Biochemist: The target is a YecA family protein from an unclassified Photobacterium.

Target sequence: MSEVKLPAYEAVDAALKIQSLAVTPSELHGLLTGMLCGGLPATGEQWIGPIADYANNGESLGGEARAMTQSLVEMTAKELAGTGFEVSLLMPDDEAALLDRAEALSEWVNCFLSGLGLMGLNHEKLPASVQEALGDLQDIAQLGIDEEDDMEEQAALFEQVIEHVRMCALTCFFELVAKHQGEQTDKPTLH

Starting binder: MDERIRELIERLLEFVEGDDGVLRLRKFFRFLFRRGFISSSEFSVFRRFMFPRLARRLGIKRR

Here is the predicted structure of the unmutated complex.
Amino acid sequence: MSEVKLPAYEAVDAALKIQSLAVTPSELHGLLTGMLCGGLPATGEQWIGPIADYANNGESLGGEARAMTQSLVEMTAKELAGTGFEVSLLMPDDEAALLDRAEALSEWVNCFLSGLGLMGLNHEKLPASVQEALGDLQDIAQLGIDEEDDMEEQAALFEQVIEHVRMCALTCFFELVAKHQGEQTDKPTLH
Amino acid sequence: MDERIRELIERLLEFVEGDDGVLRLRKFFRFLFRRGFISSSEFSVFRRFMFPRLARRLGIKRR
């Protein structure tokens, strides 16, 4: 049973709180995923500056928070680049209250959009598929749970929303990162 | 190509049962894309077809 899975939400939360960081695991993971989809290298230390700015007033993370964040970057990059089924969103699990999960999803999506934006891409020049995916994500970020409606139905639809977020993130990664890596290495020299 | 994928989606939706079935259909198309069985363009058709349905049920309006 290997193996390297994303750390549990509570473990990431604990690591952040030990260093008195105000960000949530969903915000951190959303931001990292957005930057990766925007071209952040999967290896190296280029994530350190943006994360220090976002989460720690310009000071580098240390100790357990740094180690945990390093693991998140590496595992997320592997998930995005791989062919496996798992595309994780770091959120409270299905035993948590729907309202808490919906708030976490909104945090994740907003920070995904921010992380992508940090990579300096011109929105109007993005592929149409990416622009559409980002529009869907913007709509999802405003999703609210109405406690006076059918909570069981909303929970079922929420699972579909999570899946749609996964699809949008993969579209962004493919169109902005994976597609161009293959094109650079394979195409121009063979003909 | 867009029309062929859209017709396939419509047929599959006739056979799935309930929100759980629709969730499995979404996961299936993500699998098809991840493994290269459908193109990014075809995957975009699926996303474009399926999101308005979901948004309408959740009260999300784009316009």

Structural biologist: Every structure and binding change here is computed by a model, not measured.

Biochemist: The first trial makes F31I, F51L and L54I in the binder. What do the original residues touch?

Structural biologist: F31 rests on target F85, F51 on target D136, D139, I140 and H164, and L54 on target L157, Q160 and V161. The predicted loss is large. I31 keeps its contact, but L51 loses target D139 and I54 loses L157. Smaller or differently branched side chains probably fit less closely, though no single mutation can be blamed.

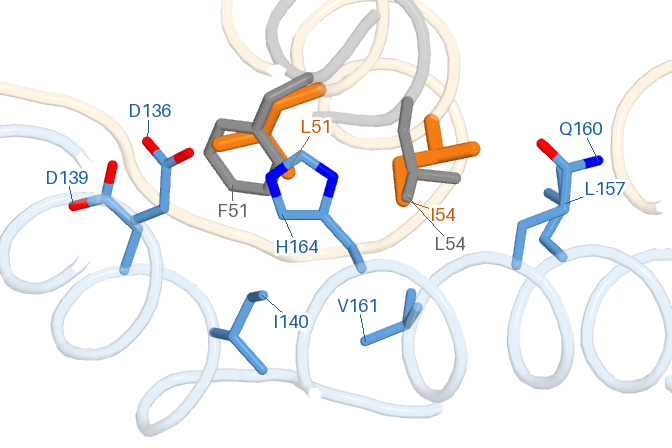
F51L and L54I near target D139, I140 and L157, with old side chains gray, new ones orange and target residues blue. In every panel, a dashed line is a polar contact in that particular model; the text goes by what most predictions agree on, which may be fewer bonds.

Biochemist: What about L54M with R62L?

Structural biologist: Besides L54's packing, this changes R62, which forms salt bridges with target D136 and D139. Predicted binding is reduced. M54 trades target L157 for H164, and L62 has no stable partner. Losing the charge pairs or leucine's fit could explain it.

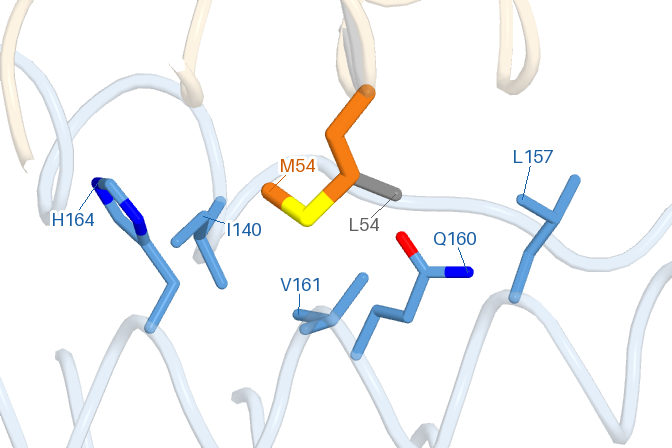
L54M among target L157, Q160, V161 and H164.

Biochemist: And R26M with F51W?

Structural biologist: R26, in binder helix 2, hydrogen-bonds to target Q160 and lies against E163. F51, in helix 3, covers the patch around target I140. The pair is predicted to boost binding and becomes the baseline. M26 gives up the hydrogen bond but adds packing on target H164. W51 loses target D139, keeps the other contacts and hydrogen-bonds to D136. An indole offers both a broad face and an NH donor, which plausibly suits this partly greasy, partly acidic patch, though M26 may share the credit.

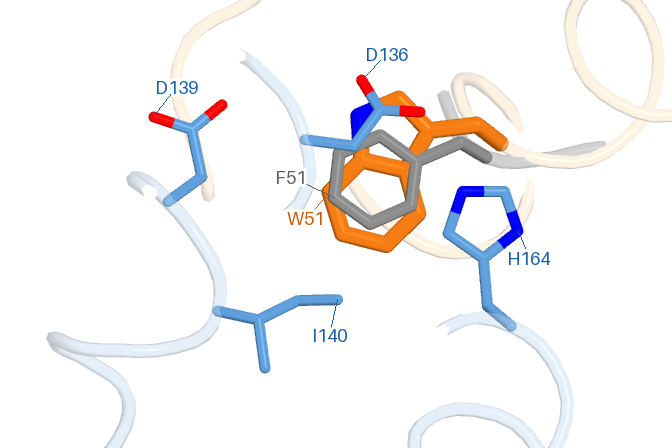
F51W beside target D136, D139, I140 and H164.

Biochemist: From that baseline, how do D19N, S44N and V45I fare?

Structural biologist: D19 touches target A156 and hydrogen-bonds to Q160, S44 grazes target S129, and V45 has no regular partner. Predicted binding is essentially unchanged, so none is kept. N19 swaps one bond to target Q160 for one to E153, perhaps an even trade. N44 settles against target S129, and I45 stays off the interface.

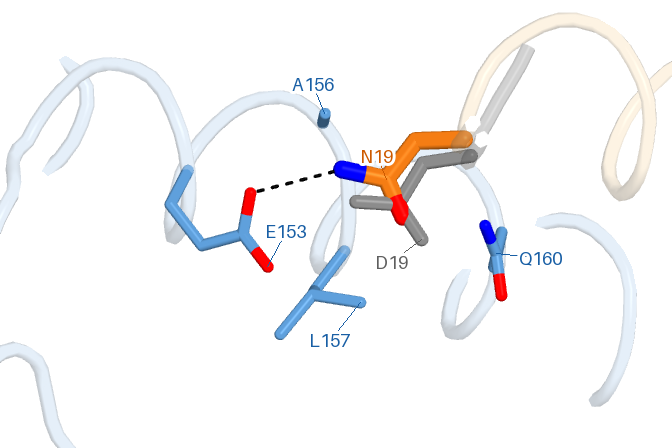
D19N with target E153, A156 and Q160.

Biochemist: Suppose S44N comes with R57K and R62P.

Structural biologist: R57 pairs with target E153 and leans on L157, while R62 has no lasting contact in this baseline. The calculation shows no real preference, and the baseline stays. K57 keeps target L157 but drops the salt bridge, N44 again meets S129, and P62 makes no stable contact. That bridge appears dispensable.

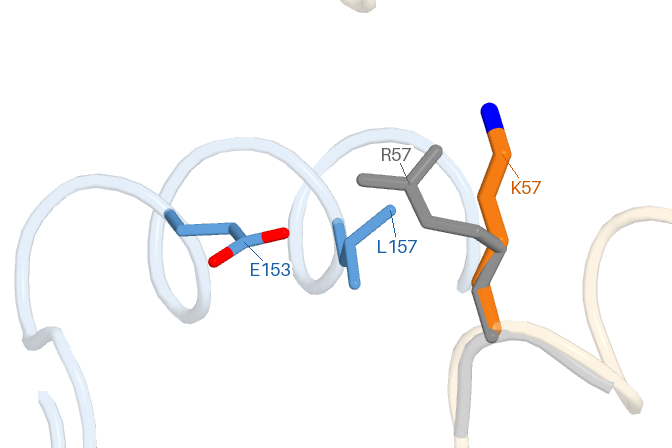
R57K next to target E153 and L157.

Biochemist: What happens with L23Q and R30W?

Structural biologist: L23 lies along target E159, Q160 and E163. R30 forms a salt bridge with target E163, hydrogen-bonds to the F85 backbone and packs against R166, M167 and L170. These mutations are strongly disfavored by the calculation. The binder cannot be placed reliably, so new contacts are unknown. Tryptophan lacks arginine's charge and flexibility, a plausible cause, but Q23 may contribute.

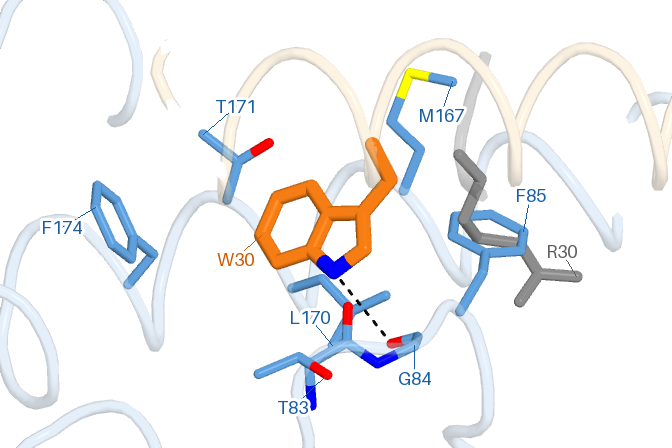
R30W near target F85, M167 and L170.

Biochemist: Next, E7R, D19N and S40L?

Structural biologist: E7, in binder helix 1, has no regular target partner. D19 bonds to target Q160, and S40 touches target F174 and hydrogen-bonds to E175. Predicted binding holds level, and nothing is carried forward. R7 stays off the interface, N19 again finds target E153, and L40 packs on F174 and E175. Packing may make up for serine's hydrogen bond.

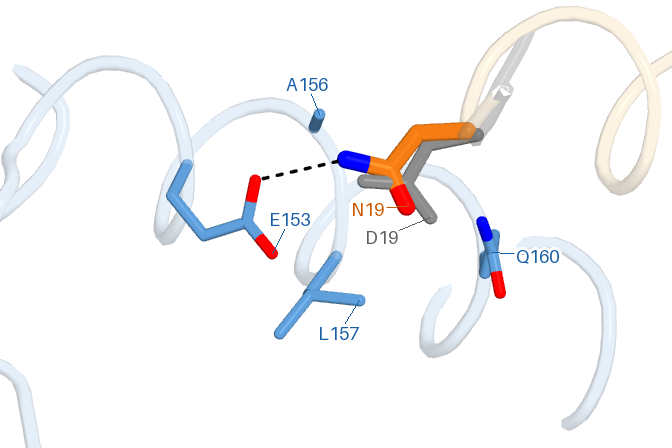
D19N alongside target E153, A156 and Q160.

Biochemist: How about R30Y, R34S and I60Y?

Structural biologist: R30 links target E163 and F85. R34 hydrogen-bonds to the backbone of target E79, L80, G82 and G84, and touches T83, V87 and L170. I60, in the binder's tail, rests on target D139 and L143. Predicted binding falls sharply, and no trustworthy arrangement emerges. Removing both arginines may leave helix 2 poorly anchored at the target loop, although Y60's part is unknown.

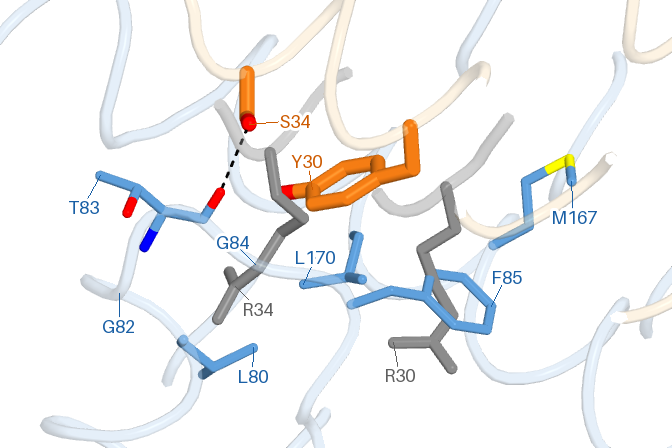
R30Y and R34S by target G82, G84, F85 and L170.

Biochemist: What do R35Q and L58F do?

Structural biologist: R35 touches target T83, and L58 sits on target L143, L157 and V161. There is no clear predicted gain or loss, so the baseline stands. Q35 hydrogen-bonds to the backbone of target T83, and F58 additionally reaches I145, Q154 and F158. This hydrophobic patch seems to have room for a ring, but the extra contacts bring no evident benefit.

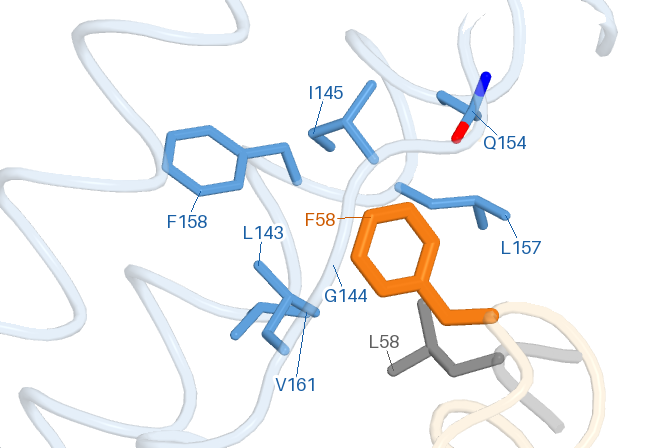
L58F among target L143, I145, L157, F158 and V161.

Biochemist: And R34E together with L54F?

Structural biologist: R34 bonds to the target backbone from E79 to G84, and L54 covers target L157, Q160 and V161. The pair is predicted to diminish binding greatly. E34 loses those hydrogen bonds and lies against target G84, F85 and L170, while F54 trades target L157 for H164. A carboxylate cannot donate to backbone carbonyls and may be repelled by nearby target E79 and E86. The ring at 54 could also fit poorly.

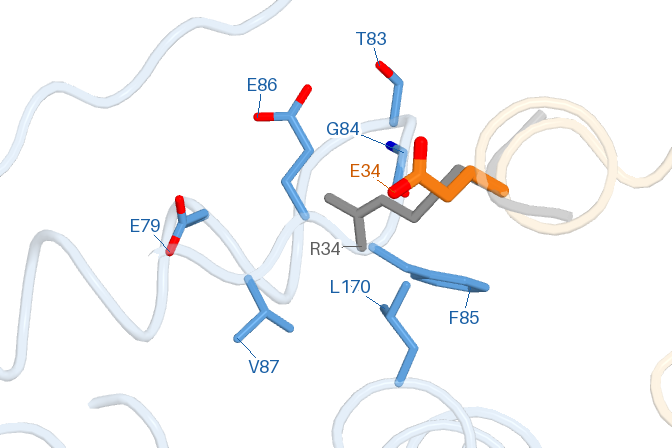
R34E near target E79, G84, F85, E86 and L170.

Biochemist: What comes of F46R, L58V and I60A?

Structural biologist: F46 contacts target M167, L58 the patch around target V161, and I60 target D139 and L143. The result is a predicted loss. R46 and A60 have no stable partners, and V58 no longer reaches target V161. All three give up hydrophobic contact, the likely shared cost.

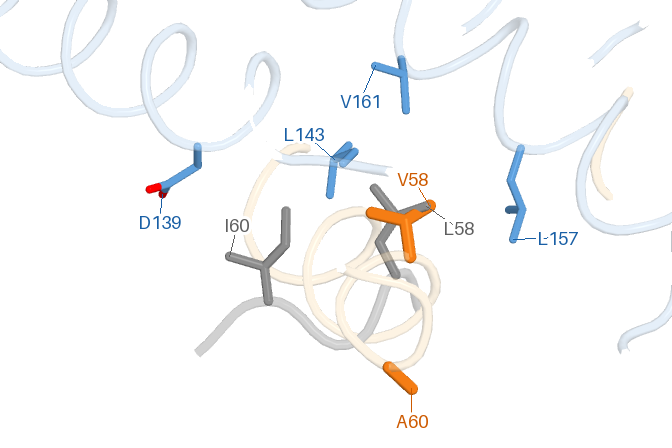
L58V and I60A with target D139, L143, L157 and V161.

Biochemist: Now R30E, F43Y and W51F?

Structural biologist: R30 pairs with target E163, F43 rests on target M167, and W51 donates its hydrogen bond to target D136. Predicted binding is greatly reduced. The binder shifts, E30 sits near the like-charged target E163, Y43 moves to target F85, and F51 lacks the hydrogen bond. Binder D19 also loses its contacts. Repulsion is a likely contributor, though the charge reversal is not tested alone.

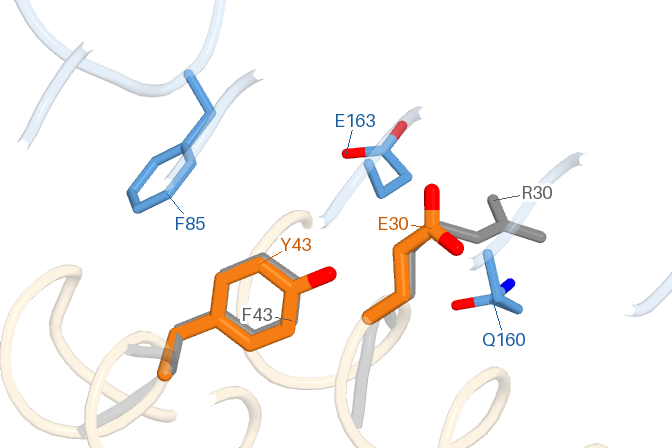
R30E and F43Y near target F85, Q160 and E163, with the old binder laid onto the new pose.

Biochemist: What of V22L and W51E?

Structural biologist: V22 touches target Q160, and W51 spans target D136, I140 and H164. A large predicted loss follows, with no dependable binding position. Glutamate would remove the aromatic face and put negative charge beside target D136, which may explain it. An effect of L22 cannot be excluded.

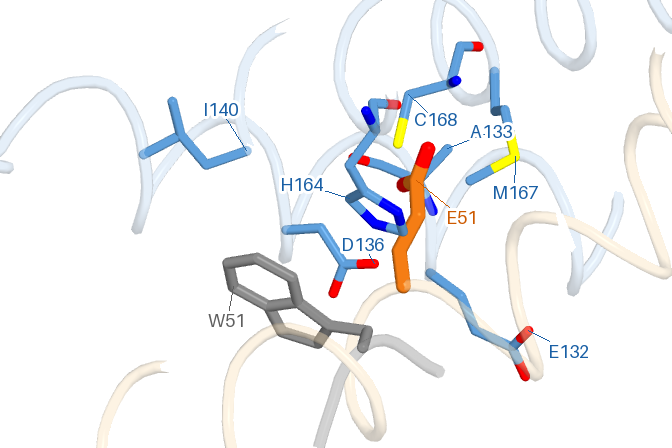
W51E near target D136, I140 and H164, with the variant laid onto the earlier design's pose.

Biochemist: How does the combination of D19N, R34M and R57K go?

Structural biologist: D19 bonds to target Q160, R34 to the target loop's backbone, and R57 to target E153. Predicted binding is about the same, leaving the baseline in place. N19 and K57 behave as before. M34 gives up the backbone bonds and packs on target F85, V87 and L170. Hydrophobic contact apparently can stand in for them, so the trouble with R34E and L54F probably goes beyond lost hydrogen bonds.

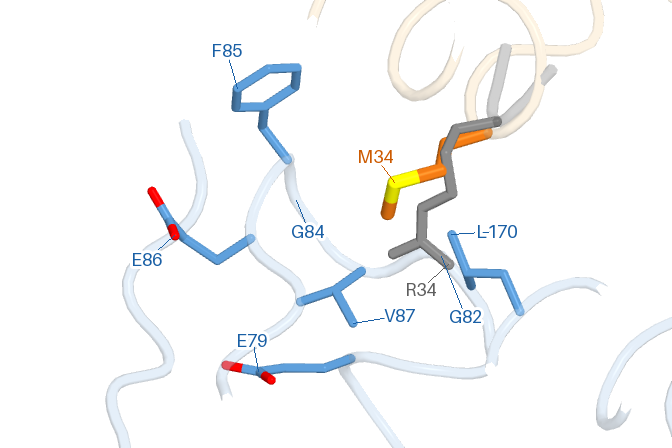
R34M beside target F85, V87 and L170.

Biochemist: And R34M with S44N and F49I?

Structural biologist: R34 holds the same target loop, S44 only brushes target S129, and F49 has no regular partner. Predicted binding is improved, and this becomes the baseline. M34 again packs on target F85, V87 and L170, N44 hardly reaches S129, and I49 stays off the interface. Binder R35 now touches target F85, and binder R62 regains its bridge to target D139. R34M and S44N each appeared in neutral trials, so F49I or the combination may matter, but the contacts do not settle why.

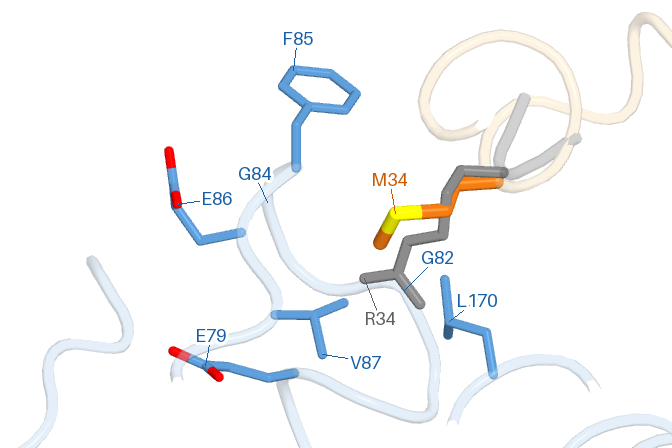
R34M with target E79, F85, V87 and L170.

Biochemist: On that background, what about R35Q and S40L?

Structural biologist: R35 lies against target F85, and S40 against target F174. Predicted binding barely moves, so neither is kept. Q35 retains its contact, and L40 adds target E175. Binder N44 gains hydrogen bonds to target T171 and E175, while binder L54 loses target L157 and binder R62 loses its bridge. These changes may cancel.

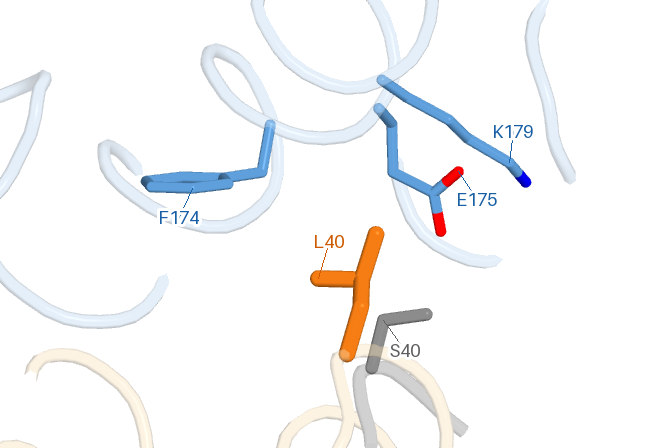
S40L next to target F174 and E175.

Biochemist: What happens with S40W, F43L and W51S?

Structural biologist: S40 touches target F174, F43 target M167, and W51 target D136, I140 and H164. The set is disfavored by the calculation. W40 spreads over target T171, F174 and E175, but L43 only skims M167 and L170. S51 still hydrogen-bonds to target D136 yet loses the packing, and binder R30 loses its bond to target F85. The two lost rings probably outweigh the added one, suggesting that position 51 needs bulk as well as a donor.

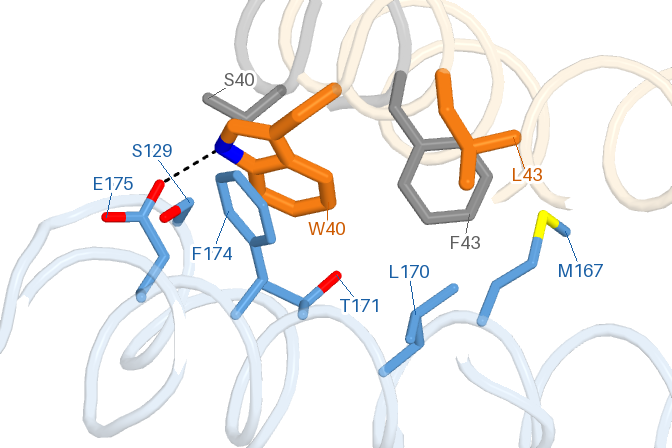
S40W and F43L near target M167, T171, F174 and E175.

Biochemist: Which design is best overall?

Structural biologist: The one carrying R26M, R34M, S44N, F49I and F51W. It is predicted to bind better than the start, and its interface is modelled with confidence.

Final binder: MDERIRELIERLLEFVEGDDGVLRLMKFFRFLFMRGFISSSEFNVFRRIMWPRLARRLGIKRR

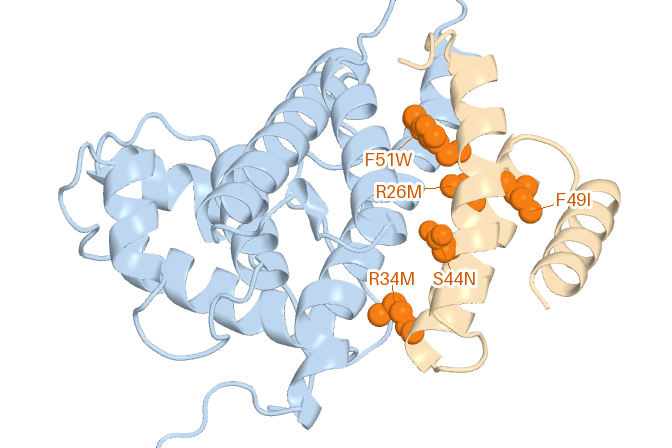
The whole final complex, with the target pale blue, the binder pale orange and side chains that differ from the start as orange spheres.

Biochemist: So what does this target want from a binder?

Structural biologist: Mutations always came in groups, so each preference is an inference. On binder helix 2, the predictions favor arginine at 30, linking target E163 to the F85 backbone. They also favor methionine at 26, against target Q160 and H164, and at 34, against target F85, V87 and L170, where arginine also serves.

On binder helix 3, they favor tryptophan at 51, covering target I140 and H164 while bonding to D136, and leucine at 54, by target V161. Phenylalanines at 43 and 46 cover target M167, while leucine or phenylalanine at 58 and isoleucine at 60 cover target L143. Binder positions 19, 35 and 57 tolerate conservative or polar swaps, and 40 accepts leucine.

The predictions argue against replacing binder R30, shrinking the hydrophobic side chains along helix 3 and the tail, and putting acids at binder positions 30, 34 or 51, where the target already carries negative charge.